The starting design was an antibody Fv set against a KTSC domain-containing protein from Alphaproteobacteria.

Target sequence, possibly one domain of the protein: MPSSVIRFVRYAPATRELKVTFVSGRLYVYEDVPPEVAAAFKAARSKGTFFNQEIRDRYVYRDITHEYAG

Starting heavy chain (HC) and light chain (LC): VH: QVQLVQSGAEVKKPGSSVKVSCKASGYTFTDYSIHWVRQAPGQGLEWMGVIYLLSGLADYNQRFKGRVTITADESTSTAYMELSSLRSEDTAVYYCARYLSFDTPFDYWGQGTLVTVSS VL: DIVMTQTPLSLSVTPGQPASISCRSSRSVLDGYLNTSLHWYLQKPGQSPQLLIYKISNRYIGVPDRFSGSGSGTDFTLKISRVEAEDVGVYYCSQKLANKFTFGQGTKLEIK

The two are predicted to dock like this:
């Protein structure tokens, strides 16, 4: 289970990929995320709450922590 | 005390539309999504769609896409489901239910709204 | 789409006896967080559905311990160790994968 404490959120409009980095060090890419959802996420008062309610269970994802772990 | 209170029963003619309301109380409205599930007489449960209340965006079961619109009014803590181009097979009880998006599925349901479609 | 198949569709039980309801998914319902979003609801006569068991085996608050859930992969079971009159109604399994929900057909439990 990823921590709800989010360090960083990045969205790639061309690929519709939403990258989420957690304080725990976990890194996930959420696939096929509409740009309006990504914009709402970035604007959210609580990114952890938004993630848990509107991202976590809504989109297919990959754990890519191993690709960026240093 | 958590409650979801729905609007009253409706009798509709084929080809018309119905809009059912679901007023939430006893919790912070935007902490949960609101889902709509229907049940035809003598039949099981069929998920229709969801409104996410932080973004105001909705997702739909493809079977209803094009005929169903789900909305919410945060100021009144009320969600709405509108079904258009009604047919006799749309006769059903329509439920709203709240959902916490990671570990708590439909824990509170509205009382149901009977929509009867007949000529 | 995932199809949820319940057996039996109807069940008649003498009070005090056990009951068992099977739910099979057409494919695995394991999510990417290694959780299985397999849930059970009870709809008592004339009432809305109510949450009974979530994530295979966790009893919702206030649900008696005579109810238990089990299973893995595509095969899941709800058991009632000793059926009581208040247990009558229709039992539904449900799944969630991504943000798509599917219910089983329901199993009607009656007292013999």
């Amino acid at each position: 289970m990823p921590s709800s404490v989010i360090r960083f959120v990045r969205y790639a409009p061309a690929t519709r990929e939403l990258k989420v980095t957690f304080v725990s060090g976990r890194l996930y890419v959420y696939e096929d995320v509409p740009p309006e959802v990504a914009a709402a996420f970035k604007a959210a008062r609580s990114k952890g709450t938004f993630f848990n309610q509107e991202i976590r269970d809504r989109y297919v994802y990959r754990d890519i922590t191993h690709e960026y772990a240093g | 005390q958590v409650q979801l209170v729905q609007s009253g029963a409706e009798v509709k003619k084929p080809g018309s539309s119905v809009k059912v309301s679901c007023k939430a109380s006893g919790y912070t409205f935007t902490d949960y999504s609101i889902h709509w599930v229907r049940q035809a007489p003598g039949q099981g449960l069929e998920w229709m769609g969801v409104i996410y209340l932080l973004s105001g965006l909705a997702d739909y079961n493809q079977r209803f896409k094009g005929r169903v619109t789900i909305t919410a009014d945060e100021s009144t803590s009320t969600a709405y489901m509108e079904l258009s181009s009604l047919r006799s097979e749309d006769t059903a009880v329509y439920y709203c239910a709240r959902y916490l998006s990671f570990d708590t599925p439909f824990d509170y349901w509205g009382q149901g709204t009977l929509v009867t479609v007949s000529s | 789409d995932i199809v949820m198949t319940q057996t039996p569709l109807s069940l008649s039980v003498t009070p005090g006896q056990p009951a068992s309801i099977s739910c099979r998914s057409s494919r695995s319902v394991l999510d990417g967080y290694l959780n299985t979003s397999l849930h059970w609801y009870l709809q008592k006569p004339g009432q809305s559905p109510q949450l009974l068991i979530y994530k295979i085996s966790n009893r919702y608050i206030g649900v008696p311990d005579r109810f238990s859930g089990s299973g893995s992969g595509t095969d899941f079971t709800l058991k009632i160790s000793r059926v009581e009159a208040e247990d009558v109604g229709v039992y539904y399994c449900s799944q969630k994968l991504a943000n798509k929900f599917t219910f089983g057909q329901g199993t009607k439990l009656e007292i013999k």

Residues are numbered sequentially along each chain. Every structure and outcome here came from computer prediction, and none from a laboratory measurement.

CDR-H2 made much of the initial contact. HC Y52 lay against target E54 and R58, while HC D59 formed a salt bridge with that same arginine. HC L54 and S55 rested on target F50, with the leucine also reaching T49, and both hydrogen-bonded to target E54. HC L57 covered the helical target residues E36 and V37. From the other chain, LC Y33 leaned on target R56 and Y61, LC K96 hydrogen-bonded to the backbone of target D57, and LC N99 sat against target R58.

The first variant, HC L54->F, was computed to be unfavorable. The leucine had fitted against target T49 and F50 while its backbone bonded to target E54. With phenylalanine, the complex could no longer be modelled with confidence. Both side chains are hydrophobic, so the likely difficulty was fitting a larger, rigid ring against this helix. The starting design was kept.

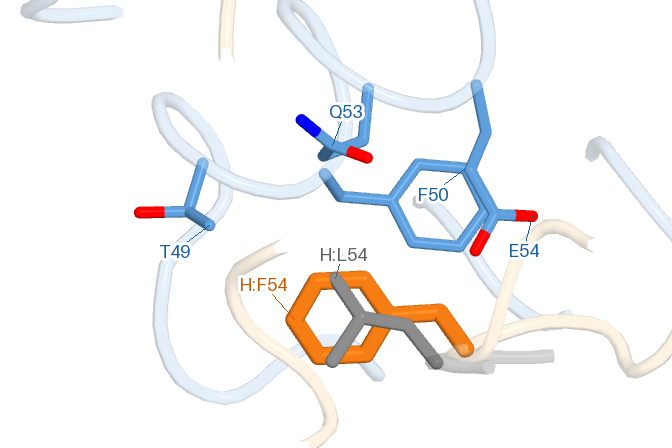
HC L54->F beside target T49, F50, Q53 and E54, with the old side chain gray, the new one orange and the target's residues blue. Dashes in these pictures mark polar contacts in a single prediction; the description keeps to bonds found in a majority of the models.

HC F102->A, in CDR-H3, left predicted binding about the same. The phenylalanine had only grazed target D57, and the alanine made a backbone hydrogen bond to it. The ring apparently contributed little in this setting, and the mutation was not carried forward.

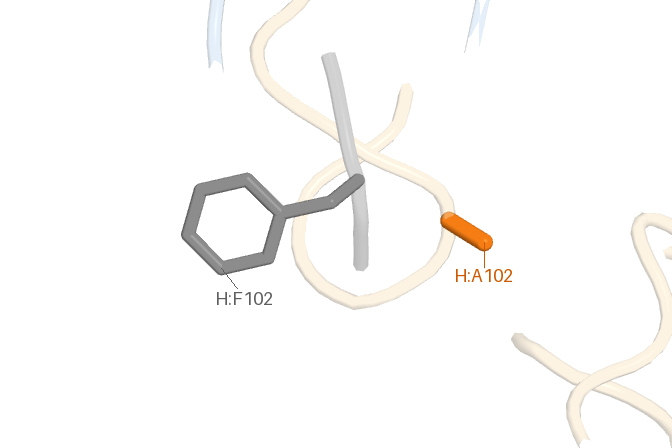
HC F102->A, with the old binder laid onto the new pose and no target residue close enough to draw.

In CDR-L1, LC Y33->E was predicted to boost binding. The tyrosine had rested on target R56 and Y61, whereas the glutamate only brushed Y61, so the contacts do not explain the gain. A negative charge might suit the neighborhood of target R56, although no salt bridge appeared. This variant became the best design so far.

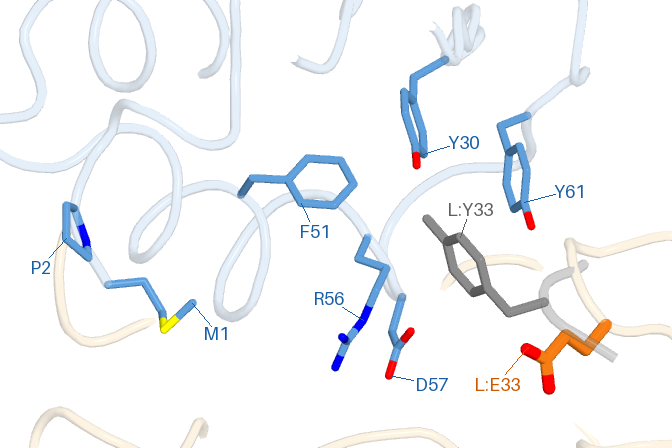
LC Y33->E with target M1, P2, Y30, F51, R56, D57 and Y61.

The next variant combined HC T30->P, HC Y52->P and LC N99->S, and was computed to be strongly unfavorable. HC T30 had been at the edge of the site, near target Q53. HC Y52 had lain against target E54 and R58, and LC N99 had by now added a backbone-to-backbone hydrogen bond to its contact with that arginine. No reliable pose survived. Proline restricts the backbone, and the support on target R58 was altered from both chains, but the blame could not be assigned to any one mutation. All were dropped.

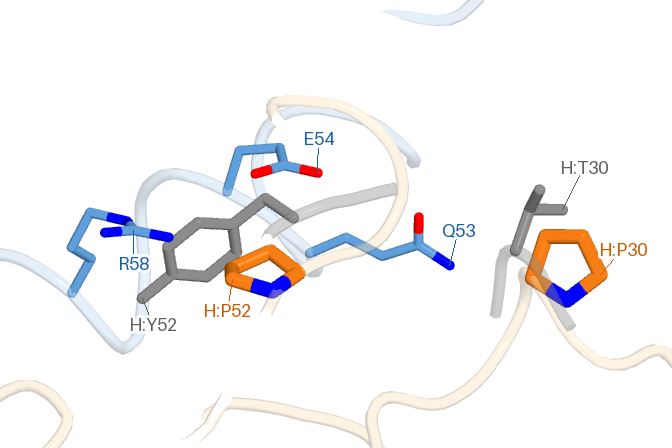
HC Y52->P and HC T30->P with target Q53, E54 and R58.

On its own, HC Y52->E was predicted to diminish binding sharply. Tyrosine had offered a broad surface to target E54 and R58, and with glutamate the placement of the antibody became uncertain. An acid might in principle pair with the arginine, but it also gave up the ring and brought a negative charge toward target E54.

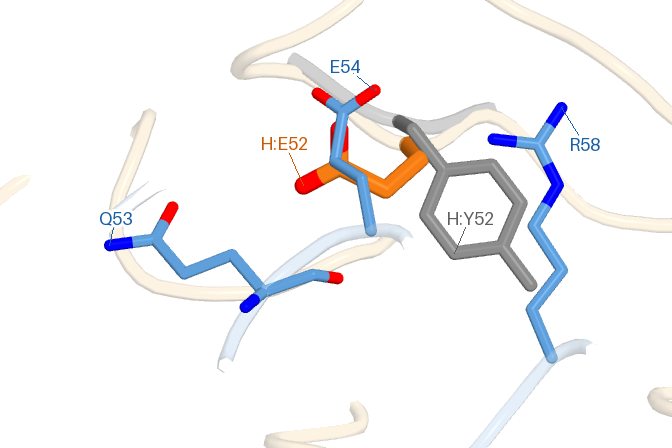
HC Y52->E, laid onto the earlier design's pose, with target Q53, E54 and R58.

A large computed penalty followed HC D59->E. The aspartate had formed the salt bridge with target R58, and the glutamate variant had no dependable pose. The two residues carry the same charge and differ by a single methylene group. That suggests the bridge depended on reach and geometry as well as charge.

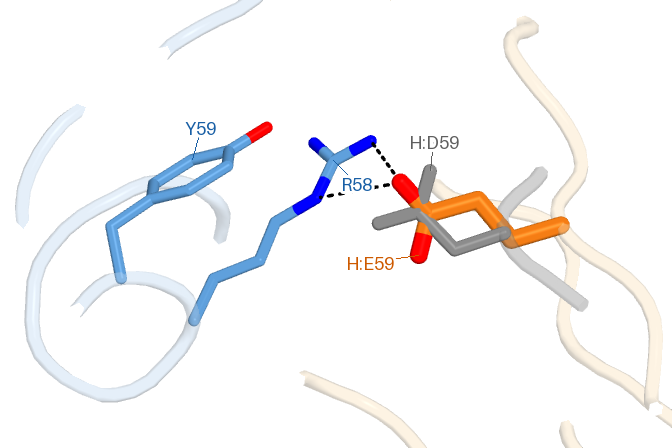
HC D59->E with target R58 and Y59.

HC L100->N, in CDR-H3, was computed to be unfavorable. The leucine had lightly touched target R56 and D57, while the asparagine made a faint contact with target Q53. Its neighbors changed too: HC S101 gained a hydrogen bond to target D57, and HC F102 came to lie against target N52 but lost the backbone bond to D57 that it had in the best design so far. The loop seemed to have settled into a less suitable arrangement despite its new contacts, and the leucine stayed.

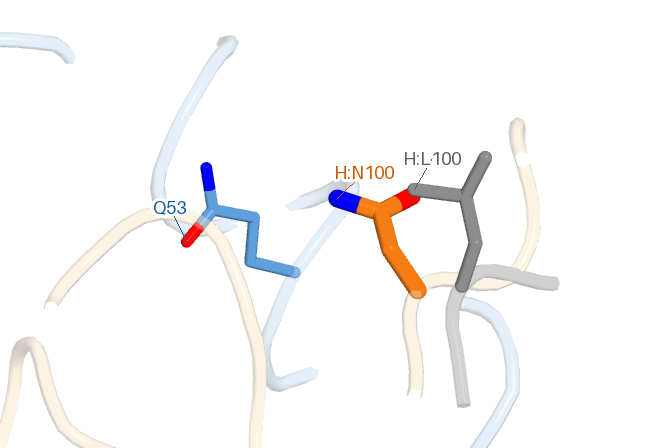
HC L100->N with target Q53.

HC Y52->F was predicted to diminish binding greatly. Phenylalanine kept the kind of ring that had lain against target E54 and R58, yet no convincing complex was obtained. Only the hydroxyl had been removed. It may have helped the ring sit between charged residues, although no particular hydrogen bond was identified to account for the loss.

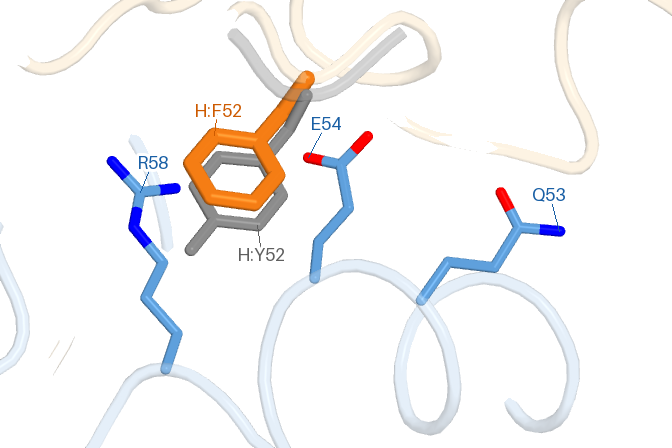
HC Y52->F with target Q53, E54 and R58.

Together, HC D31->S, HC L54->I and HC F102->Y were computed to be favorable. The serine, like the aspartate before it, only skimmed target Q53. The isoleucine kept the leucine's contacts with target T49, F50 and Q53 and its backbone bond to E54, but no longer pressed against that glutamate. The tyrosine kept the backbone bond to target D57, while its packing moved from D57 to target M1. Elsewhere, LC K96 gained close contact with target D57.

No mutation could be credited individually, though HC position 54 evidently accommodated another aliphatic residue of leucine's size. All three were carried forward in the new best design so far.

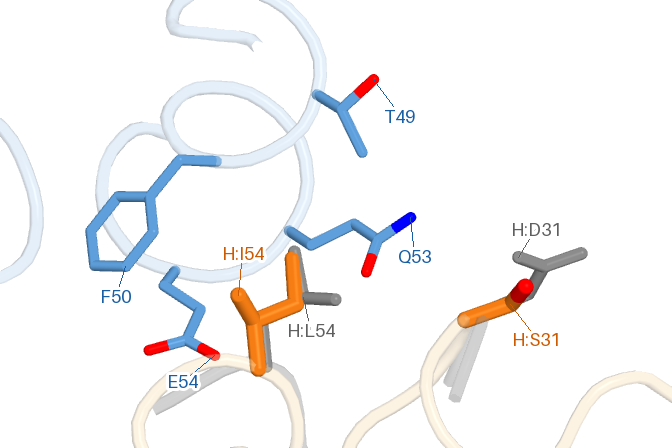
HC L54->I and HC D31->S with target T49, F50, Q53 and E54.

LC G32->Q made no appreciable difference to predicted binding. The glycine in CDR-L1 had no consistent contact with the target, and the glutamine merely grazed target Y61. The added side chain seemed to find little to do, so glycine was retained.

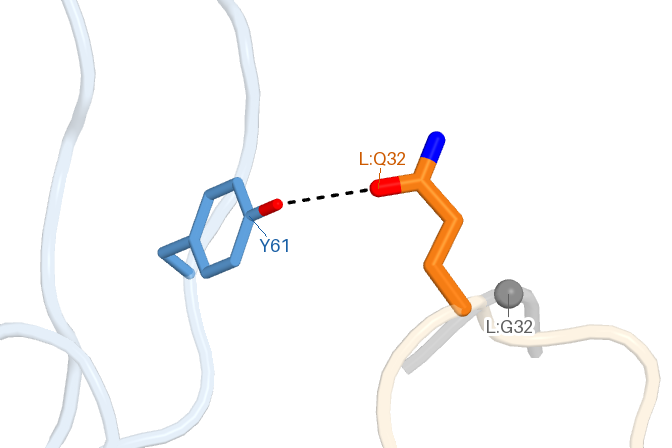
LC G32->Q with target Y61.

HC Y52->L was computed to be highly unfavorable. The tyrosine's contacts with target E54 and R58 gave way to an unresolved pose. Leucine is hydrophobic, but it has neither a flat ring nor a polar tip, and it was probably a poor match for this charged surface.

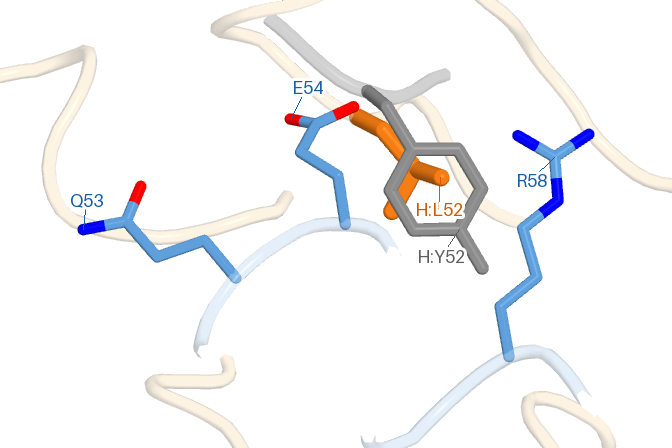
HC Y52->L with target Q53, E54 and R58.

The CDR-H1 mutation HC T30->S was computed to be neutral. Threonine and serine each made only a glancing contact with target Q53. At this rim of the interface, a methyl group appeared to matter little, and the best design so far was unchanged.

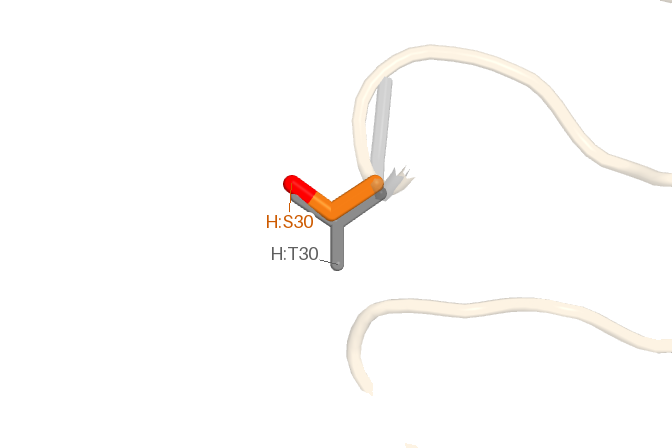
HC T30->S, with no target residue close enough to draw.

Predicted binding fell steeply with HC Y52->Q. Glutamine could offer hydrogen bonds without adding a charge, but it did not yield a trustworthy pose where tyrosine had rested on target E54 and R58. Polarity without the ring was apparently insufficient.

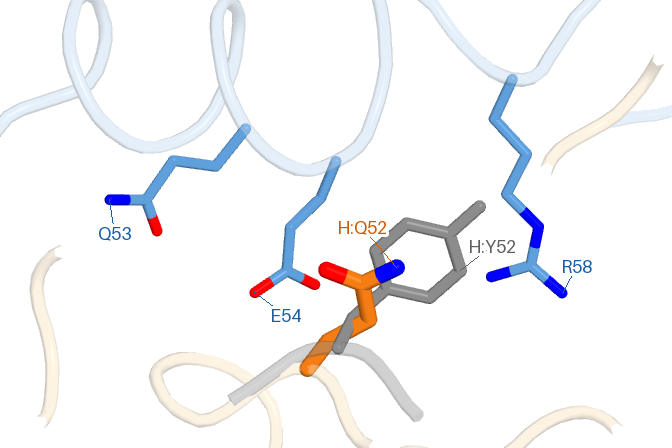
HC Y52->Q with target Q53, E54 and R58.

HC Y52->E was then tried on the updated design, where it was computed to be very unfavorable. Once more, replacing the ring against target E54 and R58 left the complex poorly defined. Taken together, the substitutions at this position suggested a need for both the aromatic surface and the hydroxyl of tyrosine.

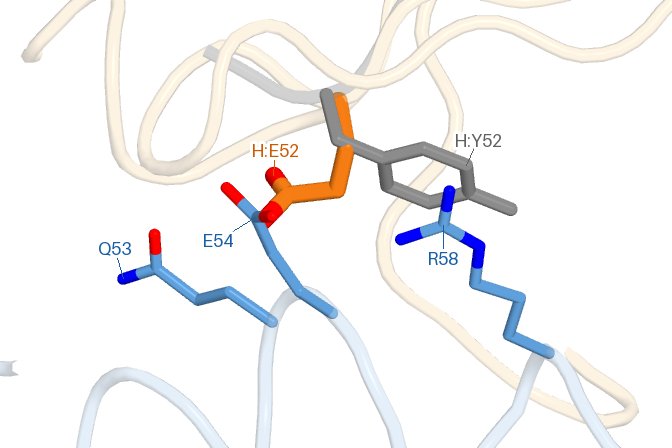
HC Y52->E, laid onto the earlier design's pose, with target Q53, E54 and R58.

HC Y102->E was predicted to boost binding. The tyrosine had touched target M1 and bonded through its backbone to target D57. The glutamate lost those contacts and sat close to D57, where like charges would ordinarily repel. However, backbone hydrogen bonds appeared elsewhere, from HC L100 to target R56 and from LC G32 to target Y61.

The benefit may therefore have come from a resettling of the loops that outweighed the repulsion. Since alanine had been neutral earlier, simply removing a ring seemed an incomplete explanation. This variant became the best design so far.

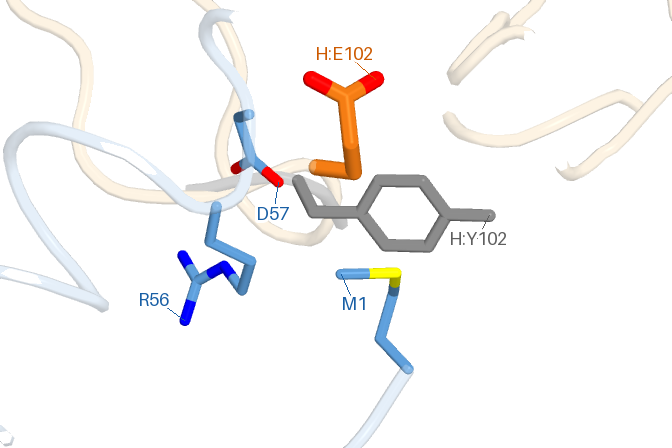
HC Y102->E with target M1, R56 and D57.

In this new setting, LC G32->Q was computed to be unfavorable. The glycine now had a backbone hydrogen bond to target Y61, and the glutamine held no lasting contact at all. Glycine can adopt backbone shapes that are difficult for other residues, and the bond may have needed one. That would explain why the same mutation had been harmless before the bond formed. Glycine stayed.

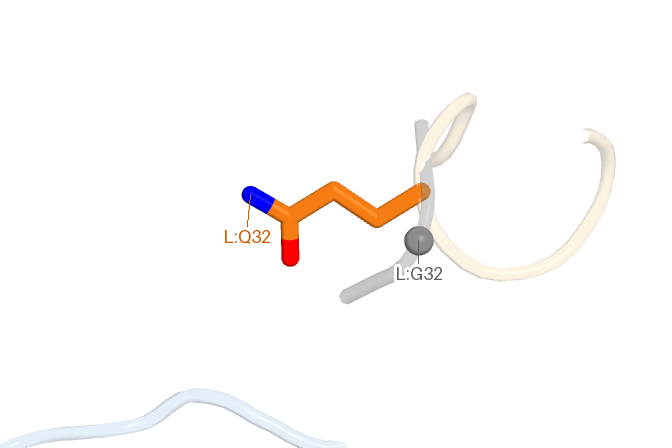
LC G32->Q, with no target residue close enough to draw.

A variant carrying HC S55->T, LC E33->Y and LC L34->A was predicted to diminish binding severely. HC S55 had rested on target F50 and bonded to target E54 through both backbone and side chain. LC E33 was by now making a backbone-to-backbone bond with target Y61, and LC L34 lightly touched target V60. The variant could not be placed with any certainty. Threonine's extra methyl may have crowded a close fit, and restoring the tyrosine reversed an earlier gain, but these effects could not be separated. None of the mutations was kept.

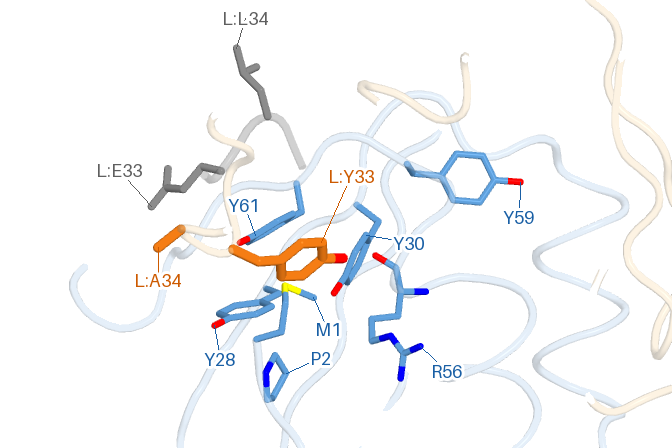
LC E33->Y and LC L34->A, laid onto the earlier design's pose, with target M1, P2, Y28, Y30, R56, Y59 and Y61.

The best design overall carried HC D31->S, HC L54->I, HC F102->E and LC Y33->E. Its interface was modelled with confidence, and its predicted binding was far better than that of the starting design.

Final sequences: VH: QVQLVQSGAEVKKPGSSVKVSCKASGYTFTSYSIHWVRQAPGQGLEWMGVIYLISGLADYNQRFKGRVTITADESTSTAYMELSSLRSEDTAVYYCARYLSEDTPFDYWGQGTLVTVSS VL: DIVMTQTPLSLSVTPGQPASISCRSSRSVLDGELNTSLHWYLQKPGQSPQLLIYKISNRYIGVPDRFSGSGSGTDFTLKISRVEAEDVGVYYCSQKLANKFTFGQGTKLEIK

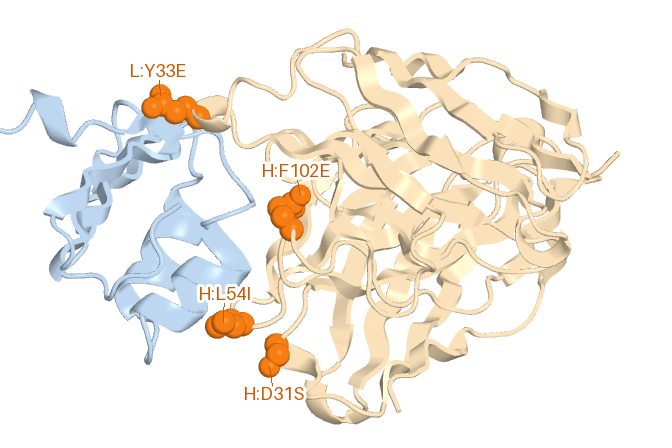
The whole final complex, with the target pale blue, the binder pale orange and the side chains that differ from the start as orange spheres.

For this target, the predictions favored a closely fitted CDR-H2. Target E54 and R58 called for tyrosine at HC 52, and R58 for the short acid aspartate at HC 59. The helix bearing target T49 and F50 suited leucine or isoleucine at HC 54. Serine at HC 55 bonded to target E54 and leucine at HC 57 covered target E36 and V37, although neither was varied alone.

Along the target's stretch from R56 to Y61, the favored design relied largely on hydrogen bonds, many involving backbone atoms. HC Y99 and LC K96 engaged target D57, HC L100 and LC N35 engaged R56, and LC N99 held R58, while LC A98 lay against target Y59. Glycine at LC 32 and glutamate at LC 33 bonded to target Y61. Glutamate was also preferred to tyrosine at HC 102, probably for indirect reasons, whereas HC 30 accepted threonine or serine.

The predictions argued against replacing HC Y52, lengthening HC D59, putting phenylalanine at HC 54 or asparagine at HC 100, and giving up LC G32 once its backbone had engaged the target.